# Editing a minibinder against a Bacillaceae thioredoxin family protein

The target is a thioredoxin family protein from Bacillaceae.

Target sequence: MKEWTGDEVSRRIAAEERVIVYLYTPLCGTCQLAKKMMVVAEAALGMEVGMTDLNYAPKLALQYEVESVPCLLIFRNGEVAKRVYAFQSVEHVYHALKDA

Starting binder sequence: GEKEYKEEAYKIVKKIFKENPDKFKKLSKKLYGDDDDDTEEEVISLFALILMDNNISLEDFIKLVDRIIEKLA

Here is the predicted structure of the unmutated complex.
Amino acid sequence: MKEWTGDEVSRRIAAEERVIVYLYTPLCGTCQLAKKMMVVAEAALGMEVGMTDLNYAPKLALQYEVESVPCLLIFRNGEVAKRVYAFQSVEHVYHALKDA
Amino acid sequence: GEKEYKEEAYKIVKKIFKENPDKFKKLSKKLYGDDDDDTEEEVISLFALILMDNNISLEDFIKLVDRIIEKLA
């Protein structure tokens, strides 16, 4: 996953049919495990997934009503198509991305 | 059928990890925090799913495993 700023995420949402972003903060204990799940799923599926530190993207969190981290957002045609807070397993994340 | 593909993929991945025990131990510890027998089954099943779904060569599958280990470092 590449680190994207909030502005980069917004630009991609406006320009691309599908945008996948993983949202985290460095002090989030459960984000470490969720990141590992995202790494495996991204590599296995060959999909581009961005990662964004919400400490530096508060407007993104407000605009898309992100309630907690870790969070996976999938956008289609500028709209939130899927929102995941429960990173139960690599298999769950893999299927969430595969079906996107 | 699909049952046969799943069993074949599982056997292939199990053989690869038996031949590459260091890769398997790294994956087990990095993904699950442990490398015991219960963890072994989960790791093999996960990578059998990946192998089956992506129709990739064994060479490309091993490269994928190496990339995942590196990214989890």
């Amino acid at each position: 996953m590449k680190e994207w700023t909030g502005d980069e995420v917004s630009r991609r949402i406006a320009a691309e049919e599908r945008v996948i972003v993983y949202l985290y903060t460095p002090l989030c204990g459960t984000c470490q495990l969720a990141k590992k799940m995202m790494v495996v799923a991204e590599a296995a599926l060959g999909m581009e997934v961005g990662m964004t530190d919400l400490n530096y993207a508060p407007k993104l969190a407000l605009q898309y009503e992100v309630e907690s981290v870790p969070c996976l957002l999938i956008f289609r045609n500028g709209e939130v198509a899927k929102r995941v807070y429960a990173f139960q397993s690599v298999e769950h994340v893999y299927h969430a991305l595969k079906d996107a | 059928g699909e049952k046969e593909y799943k069993e074949e993929a599982y056997k292939i991945v199990k053989k690869i990890f038996k031949e590459n025990p260091d890769k398997f131990k790294k994956l087990s510890k990095k993904l699950y925090g442990d490398d015991d027998d219960d963890t072994e089954e989960e790791v093999i099943s996960l990578f059998a799913l990946i192998l089956m779904d992506n129709n990739i060569s064994l060479e490309d599958f091993i490269k994928l495993v190496d990339r995942i280990i590196e990214k989890l470092a």

All structures and binding effects described here are computed predictions, not measurements.

1. Predicted affinity after Leu72→Met stands below that of the running best, which for now is the starting binder. Leu72, on the binder's fourth helix, rests against target Lys36 and Val39. With methionine there, the complex cannot be modelled reliably. A branched leucine may fill this spot better than a longer, more flexible side chain, although there are no trustworthy new contacts to confirm that. Leucine stays.

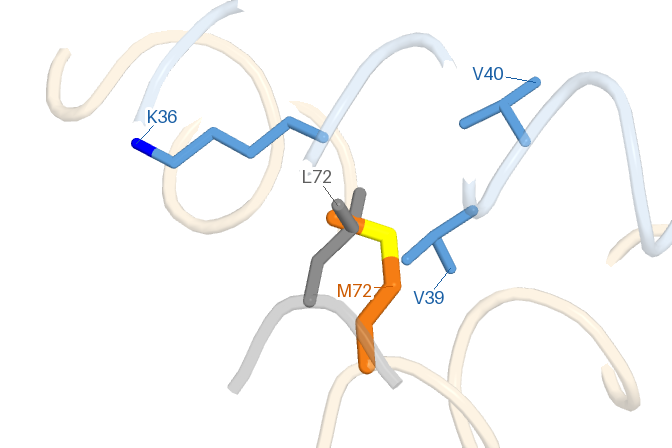
Leu72→Met beside target Lys36, Val39 and Val40, with the old side chain in gray, the new one in orange and target residues in blue. These views use one predicted model apiece and draw its polar contacts as dashes; the text counts only contacts that most of the models share.

2. The binder with Glu2→Arg is predicted to roughly match the running best. Position 2 lies on the first helix, and neither side chain keeps a consistent contact with the target. That probably explains why a full charge reversal matters so little. The edit is not kept.

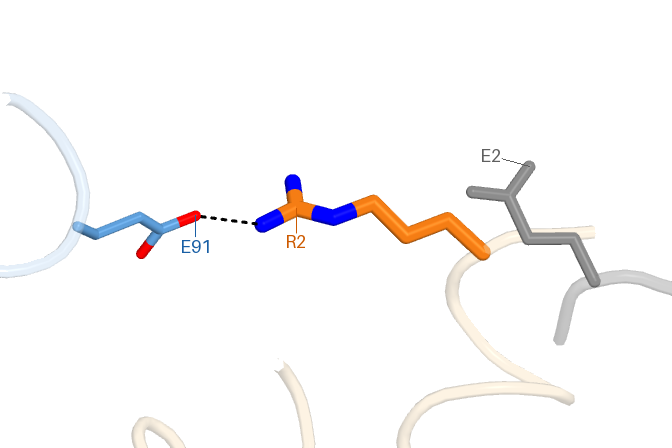
Glu2→Arg and target Glu91, with the old binder laid onto the new pose.

3. The variant bearing Lys30→Leu and Arg67→Ile is predicted to outperform the running best. Position 30, on the second helix, keeps its hydrogen bond to target Lys36, a backbone interaction that survives the change of side chain. On the fourth helix, Arg67 has no lasting target contact, whereas isoleucine grazes target Ala43. Both edits remove a positive charge and add nonpolar surface, which may suit this largely hydrophobic region, but their contributions cannot be separated. Both are carried forward.

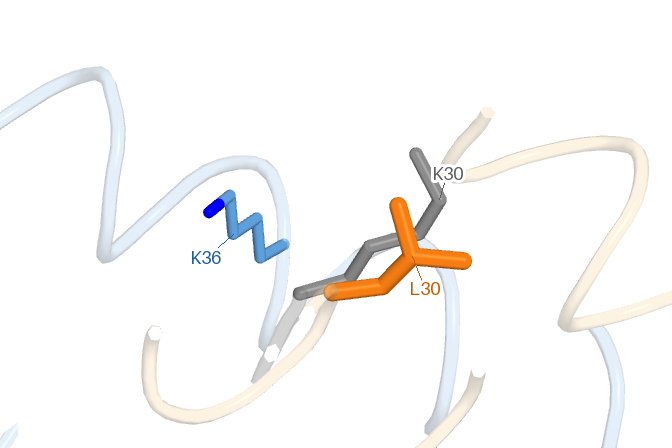
Lys30→Leu beside target Lys36.

4. The predicted effect of Asp53→Glu on binding is unfavorable. On the third helix, Asp53 lies against target Tyr94 and Lys98, hydrogen bonding to the first and forming a salt bridge with the second. Glutamate keeps the bridge and the tyrosine packing, and adds a backbone hydrogen bond with Lys98. However, it loses the hydrogen bond to Tyr94 and the packing against Lys98. In this setting, the extra methylene seems to cost more than it brings, so aspartate stays.

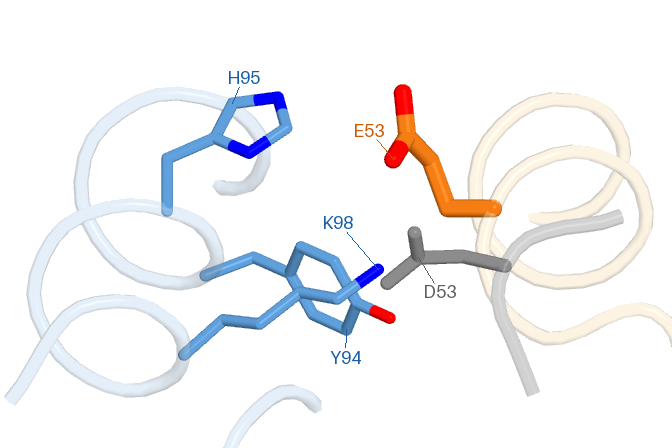
Asp53→Glu with target Tyr94, His95 and Lys98.

5. Modelled affinity after Asn54→His and Lys71→Ile falls far below that of the running best. Asn54, on the third helix, hydrogen bonds to target Tyr94, while Lys71, on the fourth, leans against target Val39. The variant has no dependable bound structure. A histidine ring might disturb the hydrogen bond, or isoleucine might lack the reach of lysine's long nonpolar stem. Either edit could be responsible, and neither is kept.

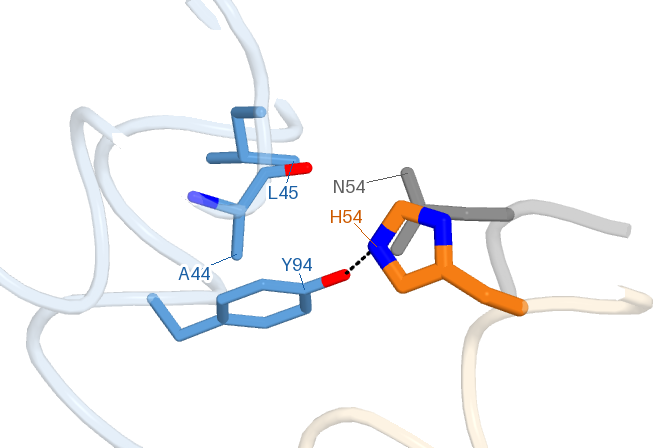
Asn54→His near target Ala44, Leu45 and Tyr94.

6. The binder with Ile68→Leu is expected to bind less well than the running best. From the fourth helix, Ile68 nestles against target Val40 and Ala43, while leucine here reaches only Val40. The two side chains are isomers, but isoleucine branches closer to the backbone. The result suggests that shape matters at this site as well as hydrophobicity. Isoleucine stays.

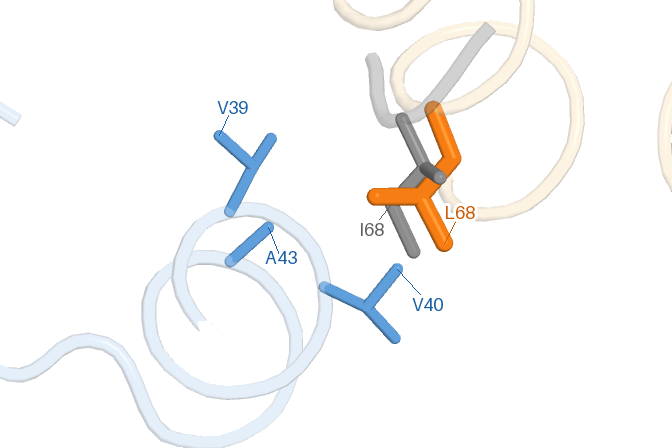
Ile68→Leu facing target Val39, Val40 and Ala43.

7. The variant bearing Asn54→Glu and Ala73→Gln performs about like the running best in the prediction. Glu54 preserves the hydrogen bond to target Tyr94, adds packing against it and forms a salt bridge with target Lys98. Meanwhile, binder Asp53 trades its packing against Lys98 for a backbone hydrogen bond. Position 73, at the binder's tail, stays unengaged. The added interactions bring no clear net gain, perhaps because burying charge has its own cost. Neither edit is kept.

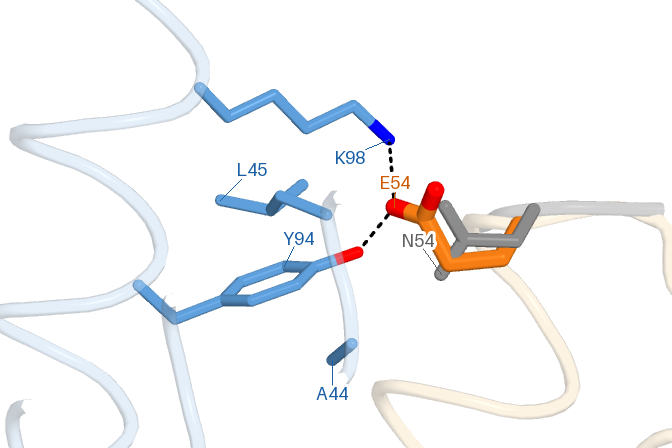
Asn54→Glu with target Ala44, Leu45, Tyr94 and Lys98.

8. For Leu49→Met, the computed effect on binding is favorable. Leu49, on the third helix, touches target Glu91, Tyr94 and His95. Methionine retains the first two and lets go of His95, so the contacts alone do not explain the gain. Its flexible, sulfur-containing side chain may settle more comfortably against the tyrosine ring. Met49 is carried forward.

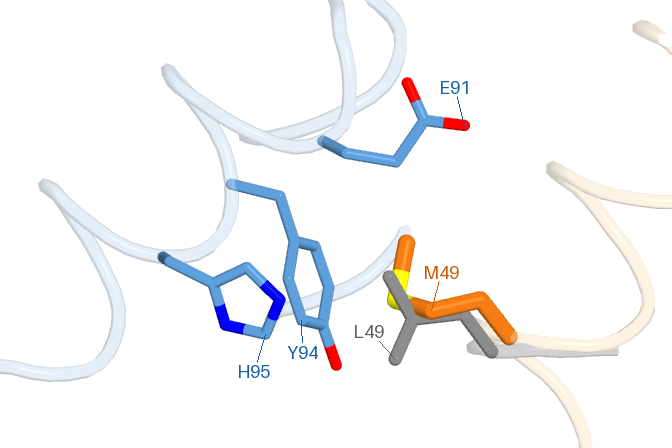
Leu49→Met against target Glu91, Tyr94 and His95.

9. Predicted affinity after Lys3→Arg and Glu42→Arg rises above that of the running best. These positions lie on the binder's first and third helices, and neither holds a persistent target contact before or after. The pair makes the binder more positive, which could alter long-range electrostatics or its own fold, but the contacts offer no explanation. Both arginines are carried forward.

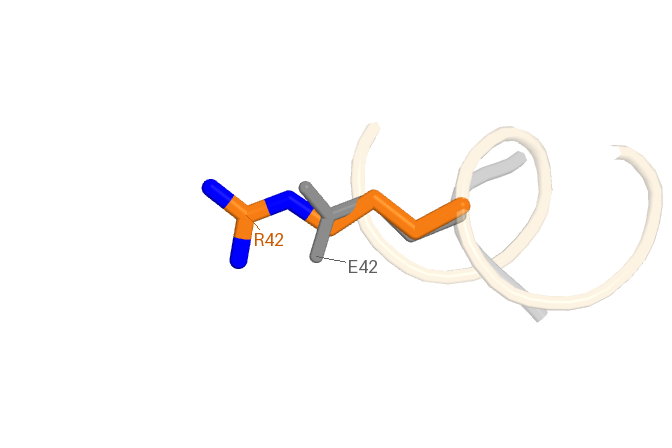
Glu42→Arg, with no target residue close enough to be drawn.

10. The binder with Asp53→Lys is predicted to underperform the running best. Lysine lies along target Tyr94 and His95 and makes a backbone hydrogen bond with target Lys98. It gives up aspartate's hydrogen bond to Tyr94 and its salt bridge to Lys98. Replacing an attractive charge pair with neighboring positive charges is a likely reason for the decline. Aspartate stays.

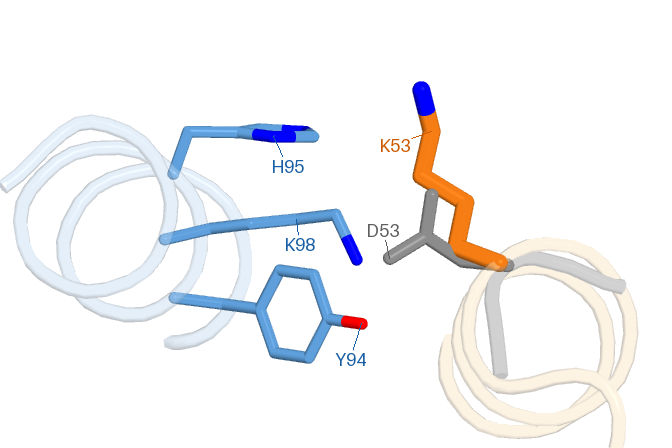
Asp53→Lys with target Tyr94, His95 and Lys98.

11. The variant bearing Met49→Leu and Asn54→Glu falls short of the running best in predicted binding. Leucine regains its contact with target His95. Glu54 again adds packing against target Tyr94 and a bridge to target Lys98, with which binder Asp53 gains a backbone hydrogen bond. Since variant 8 isolates the benefit of methionine and Glu54 is part of a neutral pair in variant 7, losing Met49 is the likelier cause. Both edits are dropped.

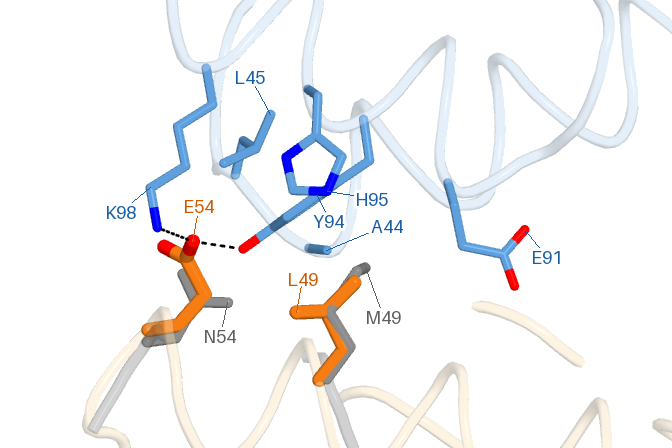
Met49→Leu and Asn54→Glu with target Ala44, Leu45, Glu91, Tyr94, His95 and Lys98.

12. Together, Asn54→Pro and Leu64→Gly have a strongly unfavorable predicted effect on binding. No credible binding arrangement emerges. Proline cannot reproduce the hydrogen bond from Asn54's side chain to target Tyr94. Glycine removes the fourth-helix side chain that covers target Ala43 and Ala44. Both residues also tend to destabilize helices, so the damage may involve the fold as well as the interface. Neither is kept.

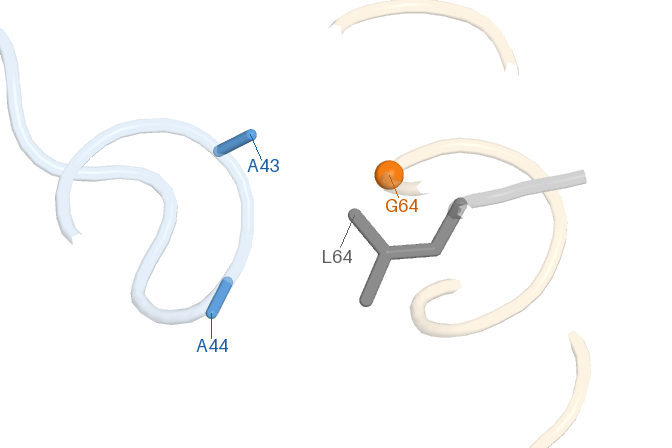
Leu64→Gly opposite target Ala43 and Ala44.

13. Computed affinity after Ile68→Leu, now made on the updated binder, stands below that of the running best. This time leucine keeps both of isoleucine's partners, target Val40 and Ala43, and adds target Val39. Losing Ala43, as in variant 6, therefore cannot be the general explanation. A subtler difference in fit is plausible, though the contacts do not reveal it. Isoleucine stays.

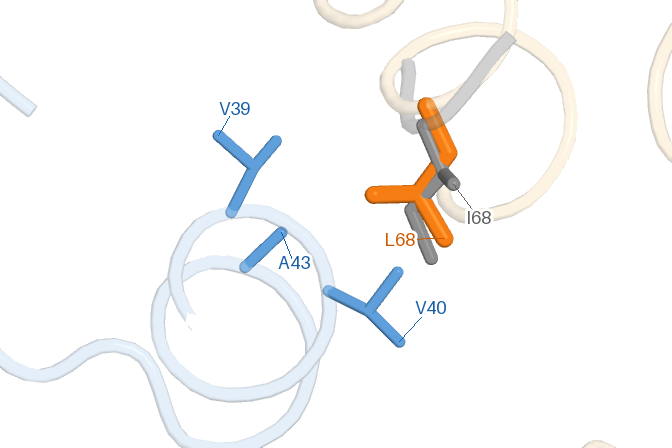
Ile68→Leu beside target Val39, Val40 and Ala43.

14. The binder with Asp53→Glu and Asn54→Glu is predicted to outbind the running best. Glu53 loses the hydrogen bond to target Tyr94 but still lies against the ring, and it holds target Lys98 through a salt bridge and a backbone hydrogen bond. Glu54 hydrogen bonds to Tyr94, packs alongside it and also bridges to Lys98. Neither edit helps in its earlier appearances, so the two may work cooperatively, although the rest of the binder has also changed since Asp53→Glu was tested alone. Both are carried forward.

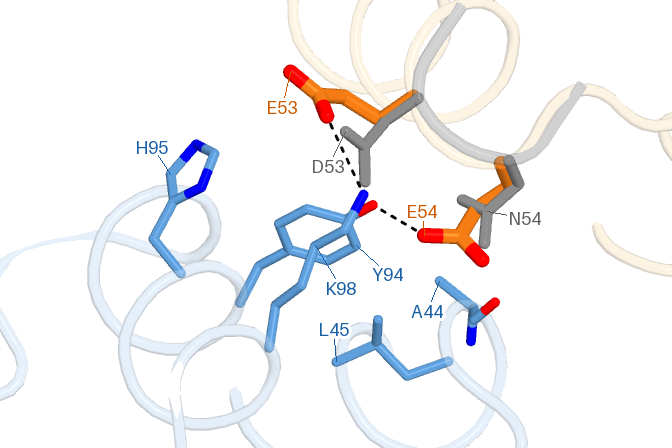
Asp53→Glu and Asn54→Glu with target Ala44, Leu45, Tyr94, His95 and Lys98.

15. The variant bearing Leu30→Ile and Leu64→Met is expected to bind more weakly than the running best. Position 30 retains its backbone hydrogen bond to target Lys36, and methionine still covers target Ala43 and Ala44. Binder Lys71 even gains a salt bridge with target Glu42. The contacts do not account for the decline, which might reflect isoleucine's lower helix propensity or methionine's greater flexibility. Both leucines stay.

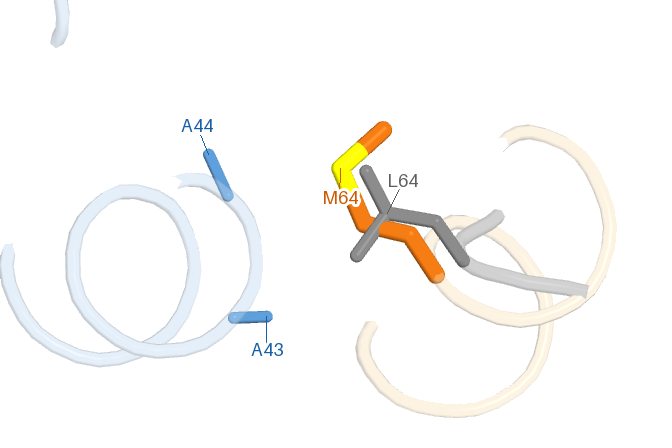
Leu64→Met against target Ala43 and Ala44.

16. The modelled effect of Leu31→Trp on binding is strongly unfavorable. In the running best, this second-helix leucine only brushes target Leu33, Lys36 and Val40. Tryptophan presses against Lys36, makes a backbone hydrogen bond with it and reaches target Val90. Its large, rigid ring probably crowds the space between the proteins, so light contact need not mean there is room to fill. Leucine stays.

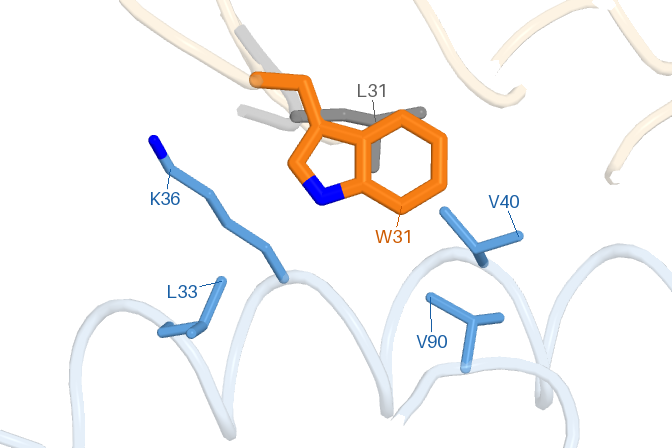
Leu31→Trp among target Leu33, Lys36, Val40 and Val90.

17. Predicted affinity after Leu46→Gln exceeds that of the running best. On the third helix, glutamine preserves leucine's packing against target Val90 and Glu91 and adds a hydrogen bond to Glu91. Its nonpolar stem and amide tip seem well suited to this boundary between hydrophobic and charged surface. Elsewhere, binder Tyr32 comes to rest on target Leu33, while binder Glu54 loses its bridge to target Lys98. Gln46 is carried forward.

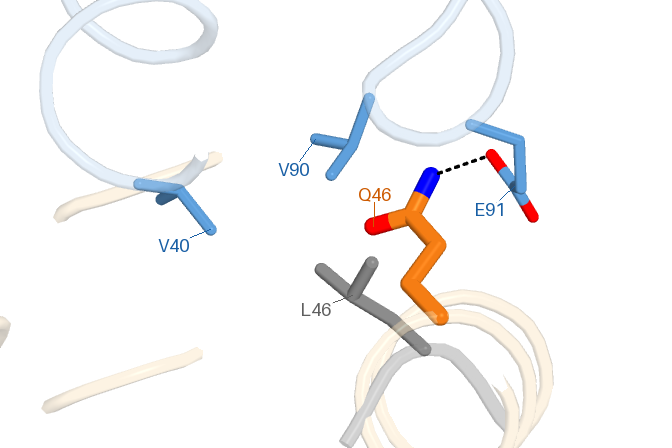
Leu46→Gln with target Val40, Val90 and Glu91.

18. The binder with Glu8→Arg and Gln46→Leu trails the running best in predicted binding. Position 8, on the first helix, has no regular target partner with either side chain. Restoring leucine undoes the changes of variant 17: the hydrogen bond to target Glu91 and binder Tyr32's contact with target Leu33 disappear, and the bridge from binder Glu54 to target Lys98 returns. This supports the value of glutamine, though Arg8 may also contribute. Neither edit is kept.

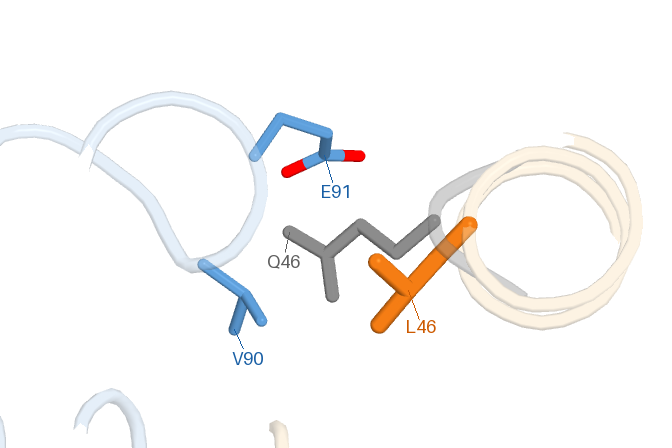
Gln46→Leu beside target Val90 and Glu91.

19. The variant bearing Glu19→Gln and Ile68→Leu is predicted to perform far worse than the running best. Position 19, on the first helix, remains out of sustained contact with the target. Leu68 touches target Val39 as well as Val40 and Ala43, and binder Glu54 regains its bridge to target Lys98. Leucine's earlier results make it a suspect, but the contacts do not explain the size of this drop, and Gln19 may share the responsibility. Both edits are dropped.

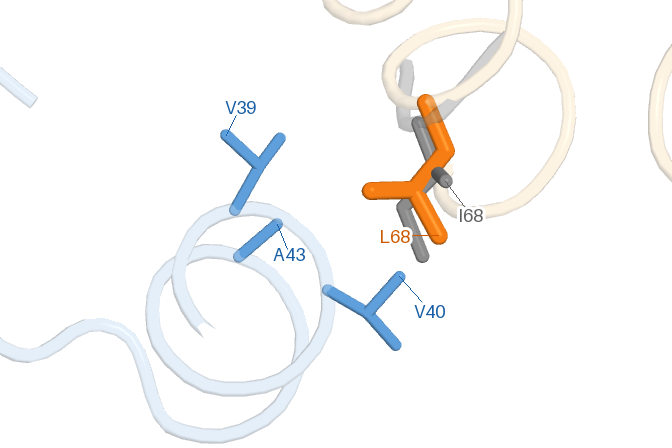
Ile68→Leu with target Val39, Val40 and Ala43.

The overall best is variant 17, which carries Lys3→Arg, Lys30→Leu, Glu42→Arg, Leu46→Gln, Leu49→Met, Asp53→Glu, Asn54→Glu and Arg67→Ile. It is predicted to bind far better than the starting design, and its interface is modelled with confidence.

Final binder sequence: GEREYKEEAYKIVKKIFKENPDKFKKLSKLLYGDDDDDTEERVISQFAMILMEENISLEDFIKLVDIIIEKLA

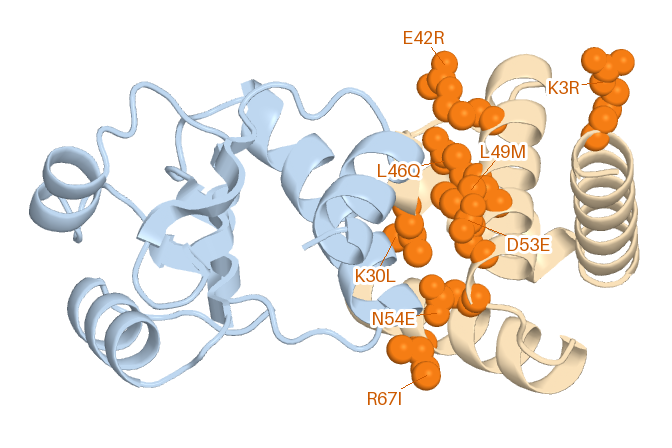
The whole final complex, with the target in pale blue, the binder in pale orange and side chains that differ from the start as orange spheres.

On the target surface formed by Lys36, Val39, Val40, Ala43 and Ala44, the predictions favor branched hydrophobic side chains of the appropriate shape: binder Ile50, Leu64, Ile68 and Leu72, assisted by the stem of Lys71. Beside them, binder position 30 makes a backbone hydrogen bond with target Lys36, and binder Tyr32 covers target Leu33. Positions 50 and 32 are never edited, so their preferences remain untested.

Along target Val90, Glu91, Tyr94, His95 and Lys98, the predictions favor a mixture of packing and polar chemistry from the binder's third helix. Glutamine at 46 both packs and hydrogen bonds, and methionine at 49 lies against Glu91 and Tyr94. Glutamates at 53 and 54, introduced together, supply a salt bridge to Lys98 and a hydrogen bond to Tyr94, respectively.

The predictions argue against tryptophan at binder position 31, lysine at 53, leucine at 68 and methionine at 72. They also disfavor the pairs Pro54 with Gly64, His54 with Ile71, and Ile30 with Met64. Throughout, they favor judging an edit by its fit and its neighbors, because added contacts repeatedly fail to improve computed binding.